Engineer: Which surface of the target does this minibinder cover? The target is a bacterial nucleotidyltransferase family protein.

Target sequence: MLAQGSTLQSVVRHAEELRAAIGPLGGHNLAVFGSVARGEDRADSDVDLLIDLDEGTGLFALLRMQRLAEDILQRTVDLVPRSGLKPDVAARAFSEAVPLCDHRDRGFDSAVPDNRHR

Starting binder: QEEEEDEDEKRQEKLFRKFFKEIEEEFKRLKKKGKFEEIRSILKAVKRFMRKMAGNPEFFKKYFKRLLSIIKQ

Analyst: The binder's first two helices cover a hydrophobic helix, acidic strand residues and neighbouring loops. Every structure and binding outcome discussed here is computed, not measured. I label target residues as such; the rest are the binder's. Each mutant is compared with the reference, the best design so far.

Engineer: What does E26F/I42L/R48E do, across helices 1 and 2?

Analyst: It is predicted to be very harmful. In the reference, E26 and I42 lie against target F60, and R48 forms a salt bridge with target D78. The mutant cannot be placed reliably. Reversing the charge at 48 could cause repulsion, but the swaps' effects are not separable.

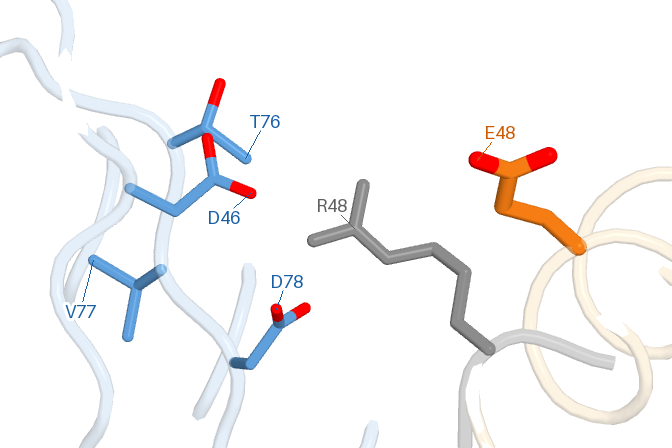
R48E overlaid on the earlier pose near target D46 and D78, with the old side chain gray, the new one orange and target residues blue. In every panel, a dashed line is a polar contact in that particular model; the text follows the consensus of the predictions, so the two can differ.

Engineer: And E26L alone?

Analyst: A large predicted loss, with no dependable binding mode. Leucine might seem a natural partner for target F60, so that contact doesn't explain it. Position 26 may need a polar tip facing water.

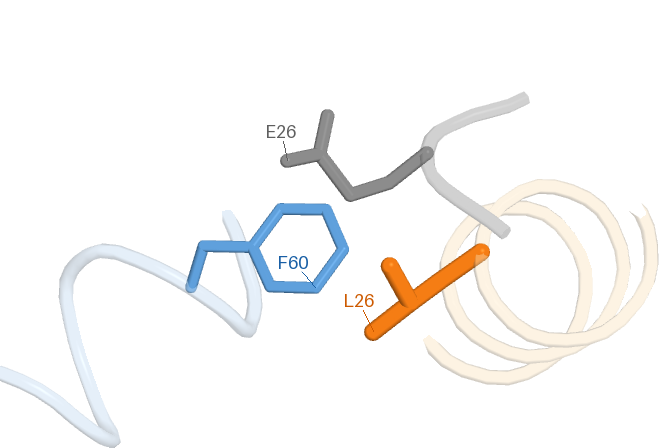
E26L beside target F60.

Engineer: How about E26R/M53L/N56D?

Analyst: This is predicted to be helpful and becomes the reference. R26 still rests against target F60. In helix 2, M53 meets only target G84, whereas L53 also reaches target P81 and L85, perhaps because its branched shape fits better. Loop residue D56 grazes target K86. Elsewhere, K18 gains hydrogen bonds to the backbone of target G56 and T57, and R48 pairs with target E70. No single swap can take the credit.

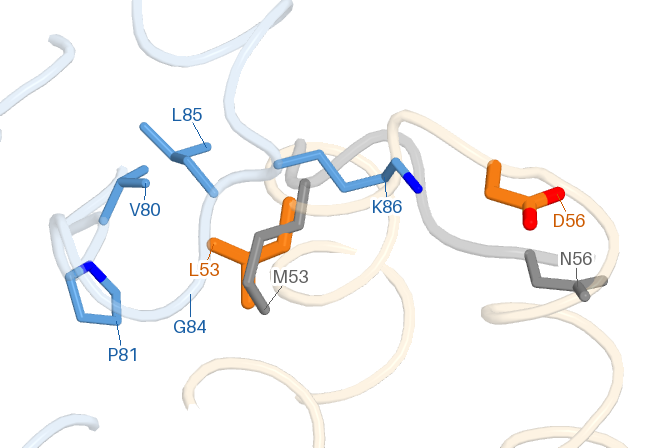
M53L/N56D near target P81, G84, L85 and K86.

Engineer: What about L15R/F16Y/R48M?

Analyst: It is expected to hurt badly, and its placement is uncertain. In the reference, L15 and F16 of helix 1 sit by target G84, while R48 pairs with target E70 and D78. Methionine cannot form those salt bridges, and the added polarity at 15 and 16 may also cost something.

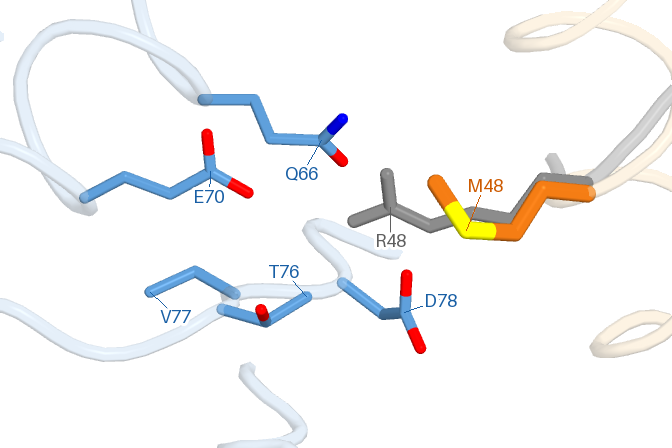
R48M overlaid on the earlier pose near target E70, V77 and D78.

Engineer: And K18Y/F19A/E22H, all in helix 1?

Analyst: A far poorer predicted binder, with no convincing arrangement on the target. In the reference, F19 covers target G58, L59 and L62, while K18 and E22 hydrogen-bond to the nearby target backbone. Removing the ring and replacing both polar partners probably dismantles this patch.

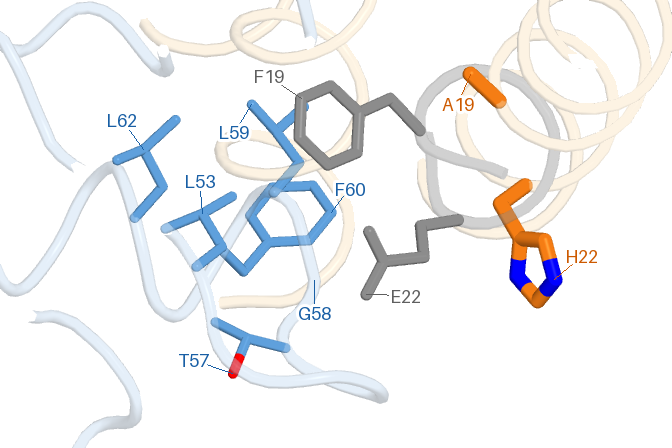
F19A/E22H overlaid on the earlier pose near target G58, L59, F60 and L62.

Engineer: How does D8G/F49L/A54G fare?

Analyst: It brings a large predicted gain and is the new reference. Position 8 still skims target P87. In helix 2, F49 presses against target L62 and P81, whereas L49 only brushes that area. Loop residue G54 lightly meets target K86 and V89, and L53 gains a backbone-to-backbone hydrogen bond with target K86. Smaller residues may let the backbones settle together, though no swap is isolated. The gain comes despite lost contacts from F16, K18 and R48 to target G84, G56 and E70, respectively.

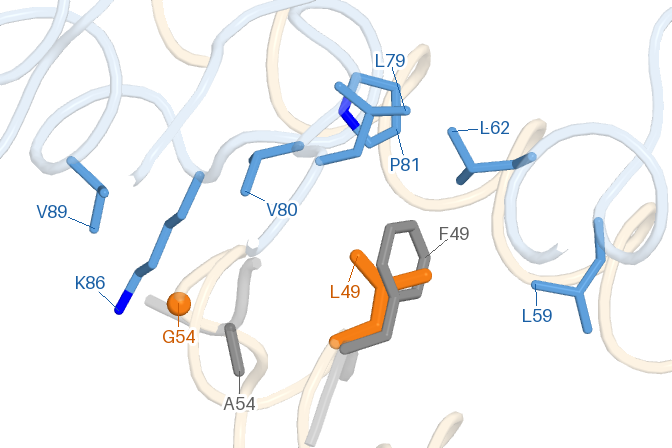
F49L/A54G near target L62, P81, K86 and V89.

Engineer: What does E22N do?

Analyst: It is predicted to be harmful. E22 lies along target G58, L59 and F60 and hydrogen-bonds to the backbone of target L59. N22 keeps only target F60, and L53 loses target P81. Glutamate's reach and charge probably suit that backbone better.

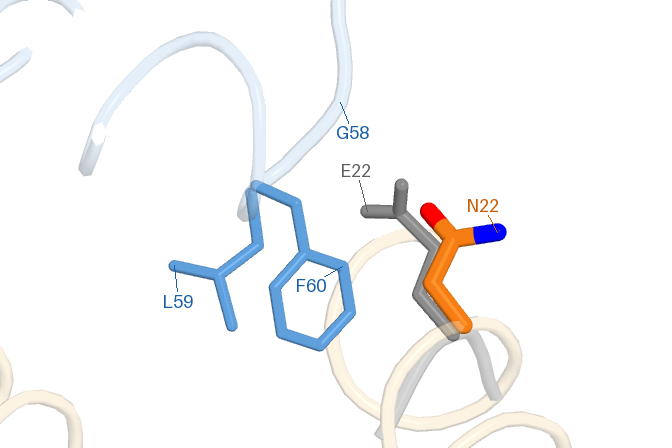
E22N beside target G58, L59 and F60.

Engineer: And F19L/E22D/G54D?

Analyst: The predicted loss is large. L19 no longer reaches target L62, and D22 loses the backbone bond, suggesting that charge without length is insufficient. D54 leans on target V89, but L53 loses target P81 and its bond to target K86. Any of the swaps could contribute.

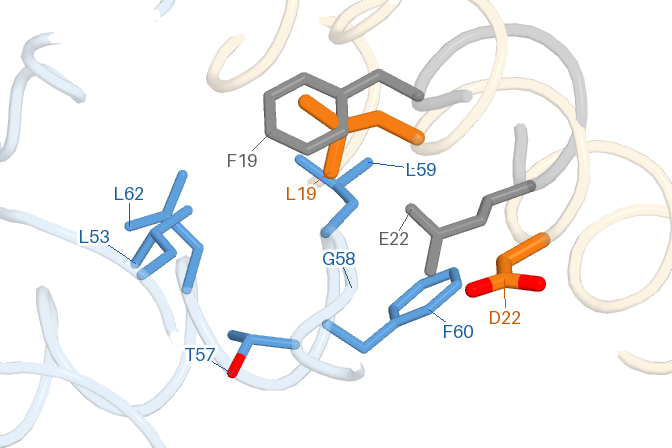
F19L/E22D near target G58, L59, F60 and L62.

Engineer: What about E5A, early in helix 1?

Analyst: It is predicted to be harmless, with no real gain, so the reference stays. Either side chain merely grazes target P87.

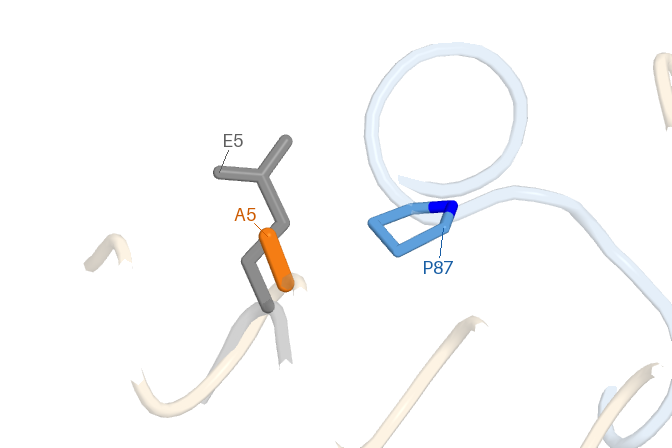
E5A beside target P87.

Engineer: And E5L/E22N/R51K?

Analyst: This is predicted to be very damaging. L5 sits more firmly against target P87, and position 51 stays off the interface. N22 again loses the backbone bond and L53 loses target P81, which plausibly outweighs the added contact.

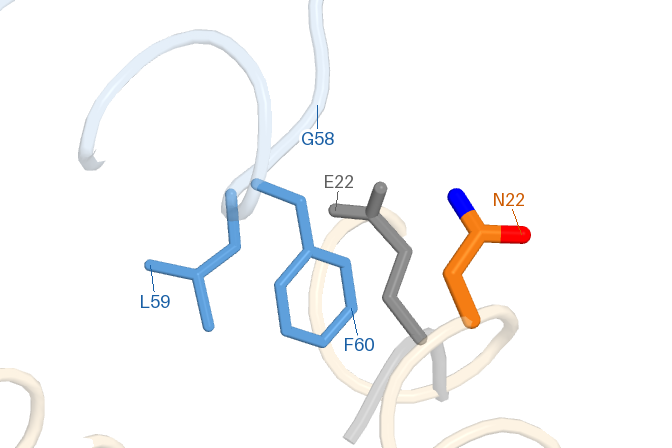
E22N near target G58, L59 and F60.

Engineer: How about E4G?

Analyst: It is predicted to be tolerated, and the reference is unchanged. Neither residue holds a target contact, and a new one between R11 and target S83 brings no evident benefit.

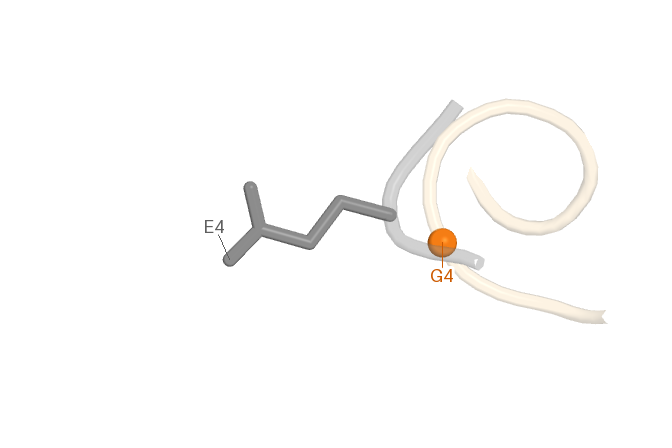
E4G, with no target residue close enough to draw.

Engineer: What happens with R26F/K52W/L53S?

Analyst: It is a much poorer predicted binder, lacking a trustworthy bound structure. Tryptophan cannot replace the salt bridges from K52 to target D48 and D78, and serine offers little of leucine's hydrophobic surface to target P81 and L85. Position 26 also loses its charge beside target F60. All three are plausible causes.

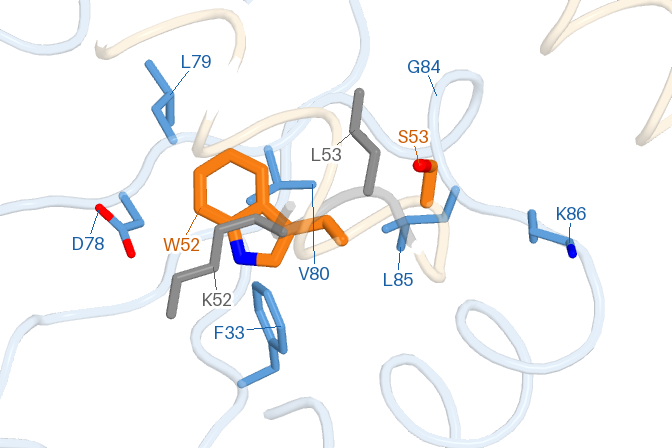
K52W/L53S near target D78, G84, L85 and K86.

Engineer: And F19H?

Analyst: It is expected to hurt greatly. H19 keeps target G58 and L59 but loses target L62. E22 also loses its backbone bond, and L53 its contact with target P81. The larger, nonpolar phenylalanine ring appears to help seat other parts of the interface.

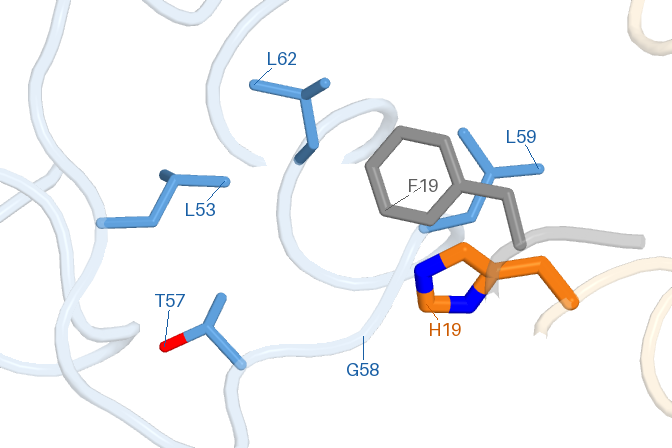
F19H beside target G58, L59 and L62.

Engineer: What about I23A, in helix 1?

Analyst: It is predicted to be advantageous and is carried forward as the reference. I23 rests on target L59, while A23 only brushes target L59 and F60. V46 in helix 2 now meets target L59, so trimming one side chain may let that leucine nestle between the binder's helices.

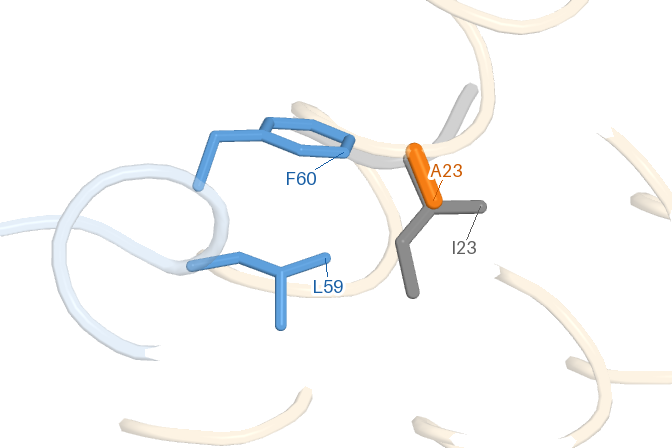
I23A beside target L59 and F60.

Engineer: How does E22N do on this reference?

Analyst: Here it is a large predicted loss. N22 keeps the backbone bond this time, but loses close packing with target G58 and L59, and L53 loses target P81. The hydrogen bond alone seems insufficient.

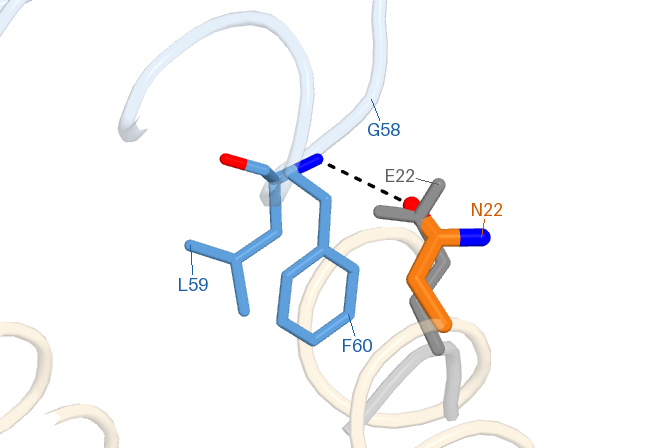
E22N alongside target G58, L59 and F60.

Engineer: And E4G/D6S/E22N?

Analyst: That mutant is a poorer predicted binder. G4 skims target P87 and S6 has no lasting contact. N22 keeps the backbone bond but loses target G58. Given its effect alone, E22N is the likeliest cause.

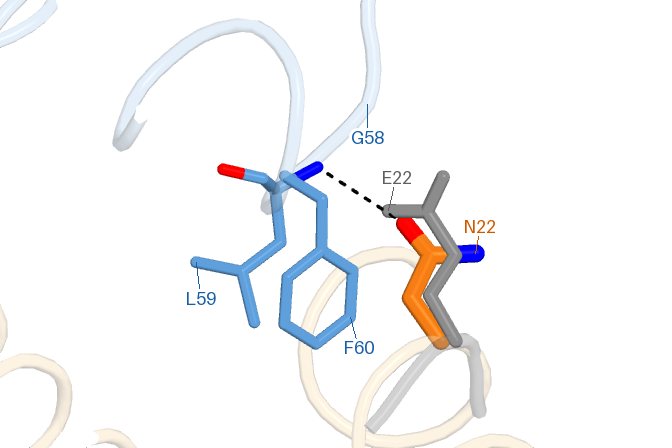
E22N with target G58, L59 and F60.

Engineer: What about E4G/F36Y/K72N, one swap in each helix?

Analyst: The prediction is essentially unchanged, so the reference stands. G4 just reaches target P87, while positions 36 and 72 stay off the interface.

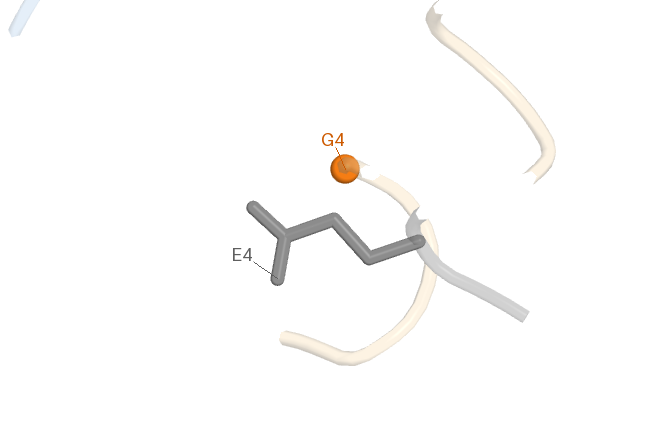
E4G, with no target residue within drawing range.

Engineer: And S41A/G55V/S69D?

Analyst: It is predicted to be damaging. These positions, in helix 2, the following loop and helix 3, have no stable target contact before or after, so direct contacts don't explain it. L53 loses target P81, possibly because valine restricts the nearby loop.

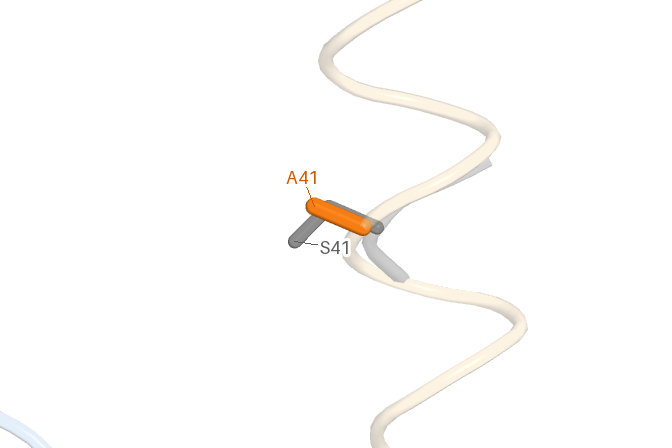
S41A, with no target residue near enough to show.

Engineer: How about E22N/G55V/S69D?

Analyst: This is expected to hurt. N22 retains the backbone bond but gives up target G58, and L53 again loses target P81. V55 and D69 stay clear of the target, and their share of the effect is unresolved.

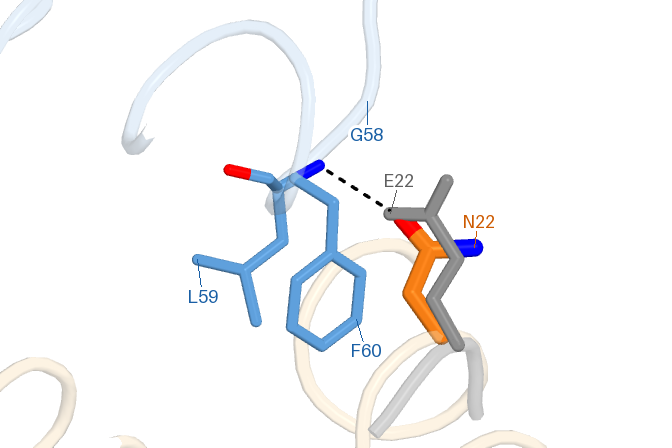
E22N next to target G58, L59 and F60.

Engineer: Which design comes out best?

Analyst: The one carrying D8G/I23A/E26R/F49L/M53L/A54G/N56D. It is a far better predicted binder than the start, with a confidently modelled interface.

Final binder: QEEEEDEGEKRQEKLFRKFFKEAEERFKRLKKKGKFEEIRSILKAVKRLMRKLGGDPEFFKKYFKRLLSIIKQ

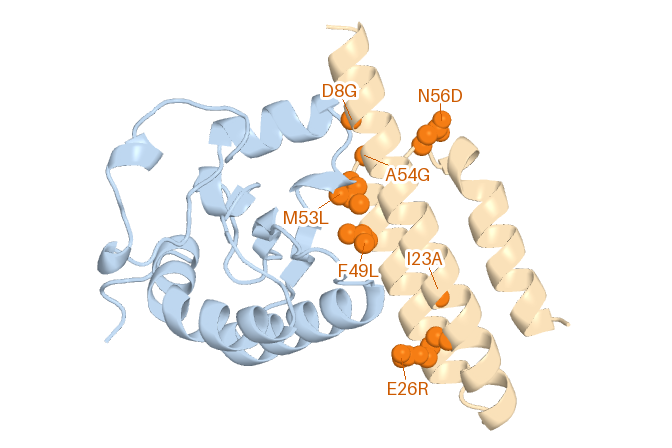
The whole final complex, with the target pale blue, the binder pale orange and side chains that differ from the start as orange spheres.

Engineer: So what does this target want from a binder?

Analyst: The predictions favor phenylalanine at 19 against target L59 and L62, glutamate at 22 reaching the backbone of target L59, and a long, charged side chain at 26 beside target F60. They favor a small residue at 23, apparently leaving room for target L59.

On evidence from combined swaps, they also favor positive charges at 48 and 52 facing target D46, D48 and D78, and leucine at 53 against target P81 and L85. Leucine at 49 and glycine at 54 accompany the backbone bond from L53 to target K86.

They argue against shortening E22, putting a smaller or more polar residue at 19, making 26 hydrophobic, or removing the charges at 48 and 52. Added bulk in the loop at 54 and 55 is also suspect, though it never appears as a swap on its own.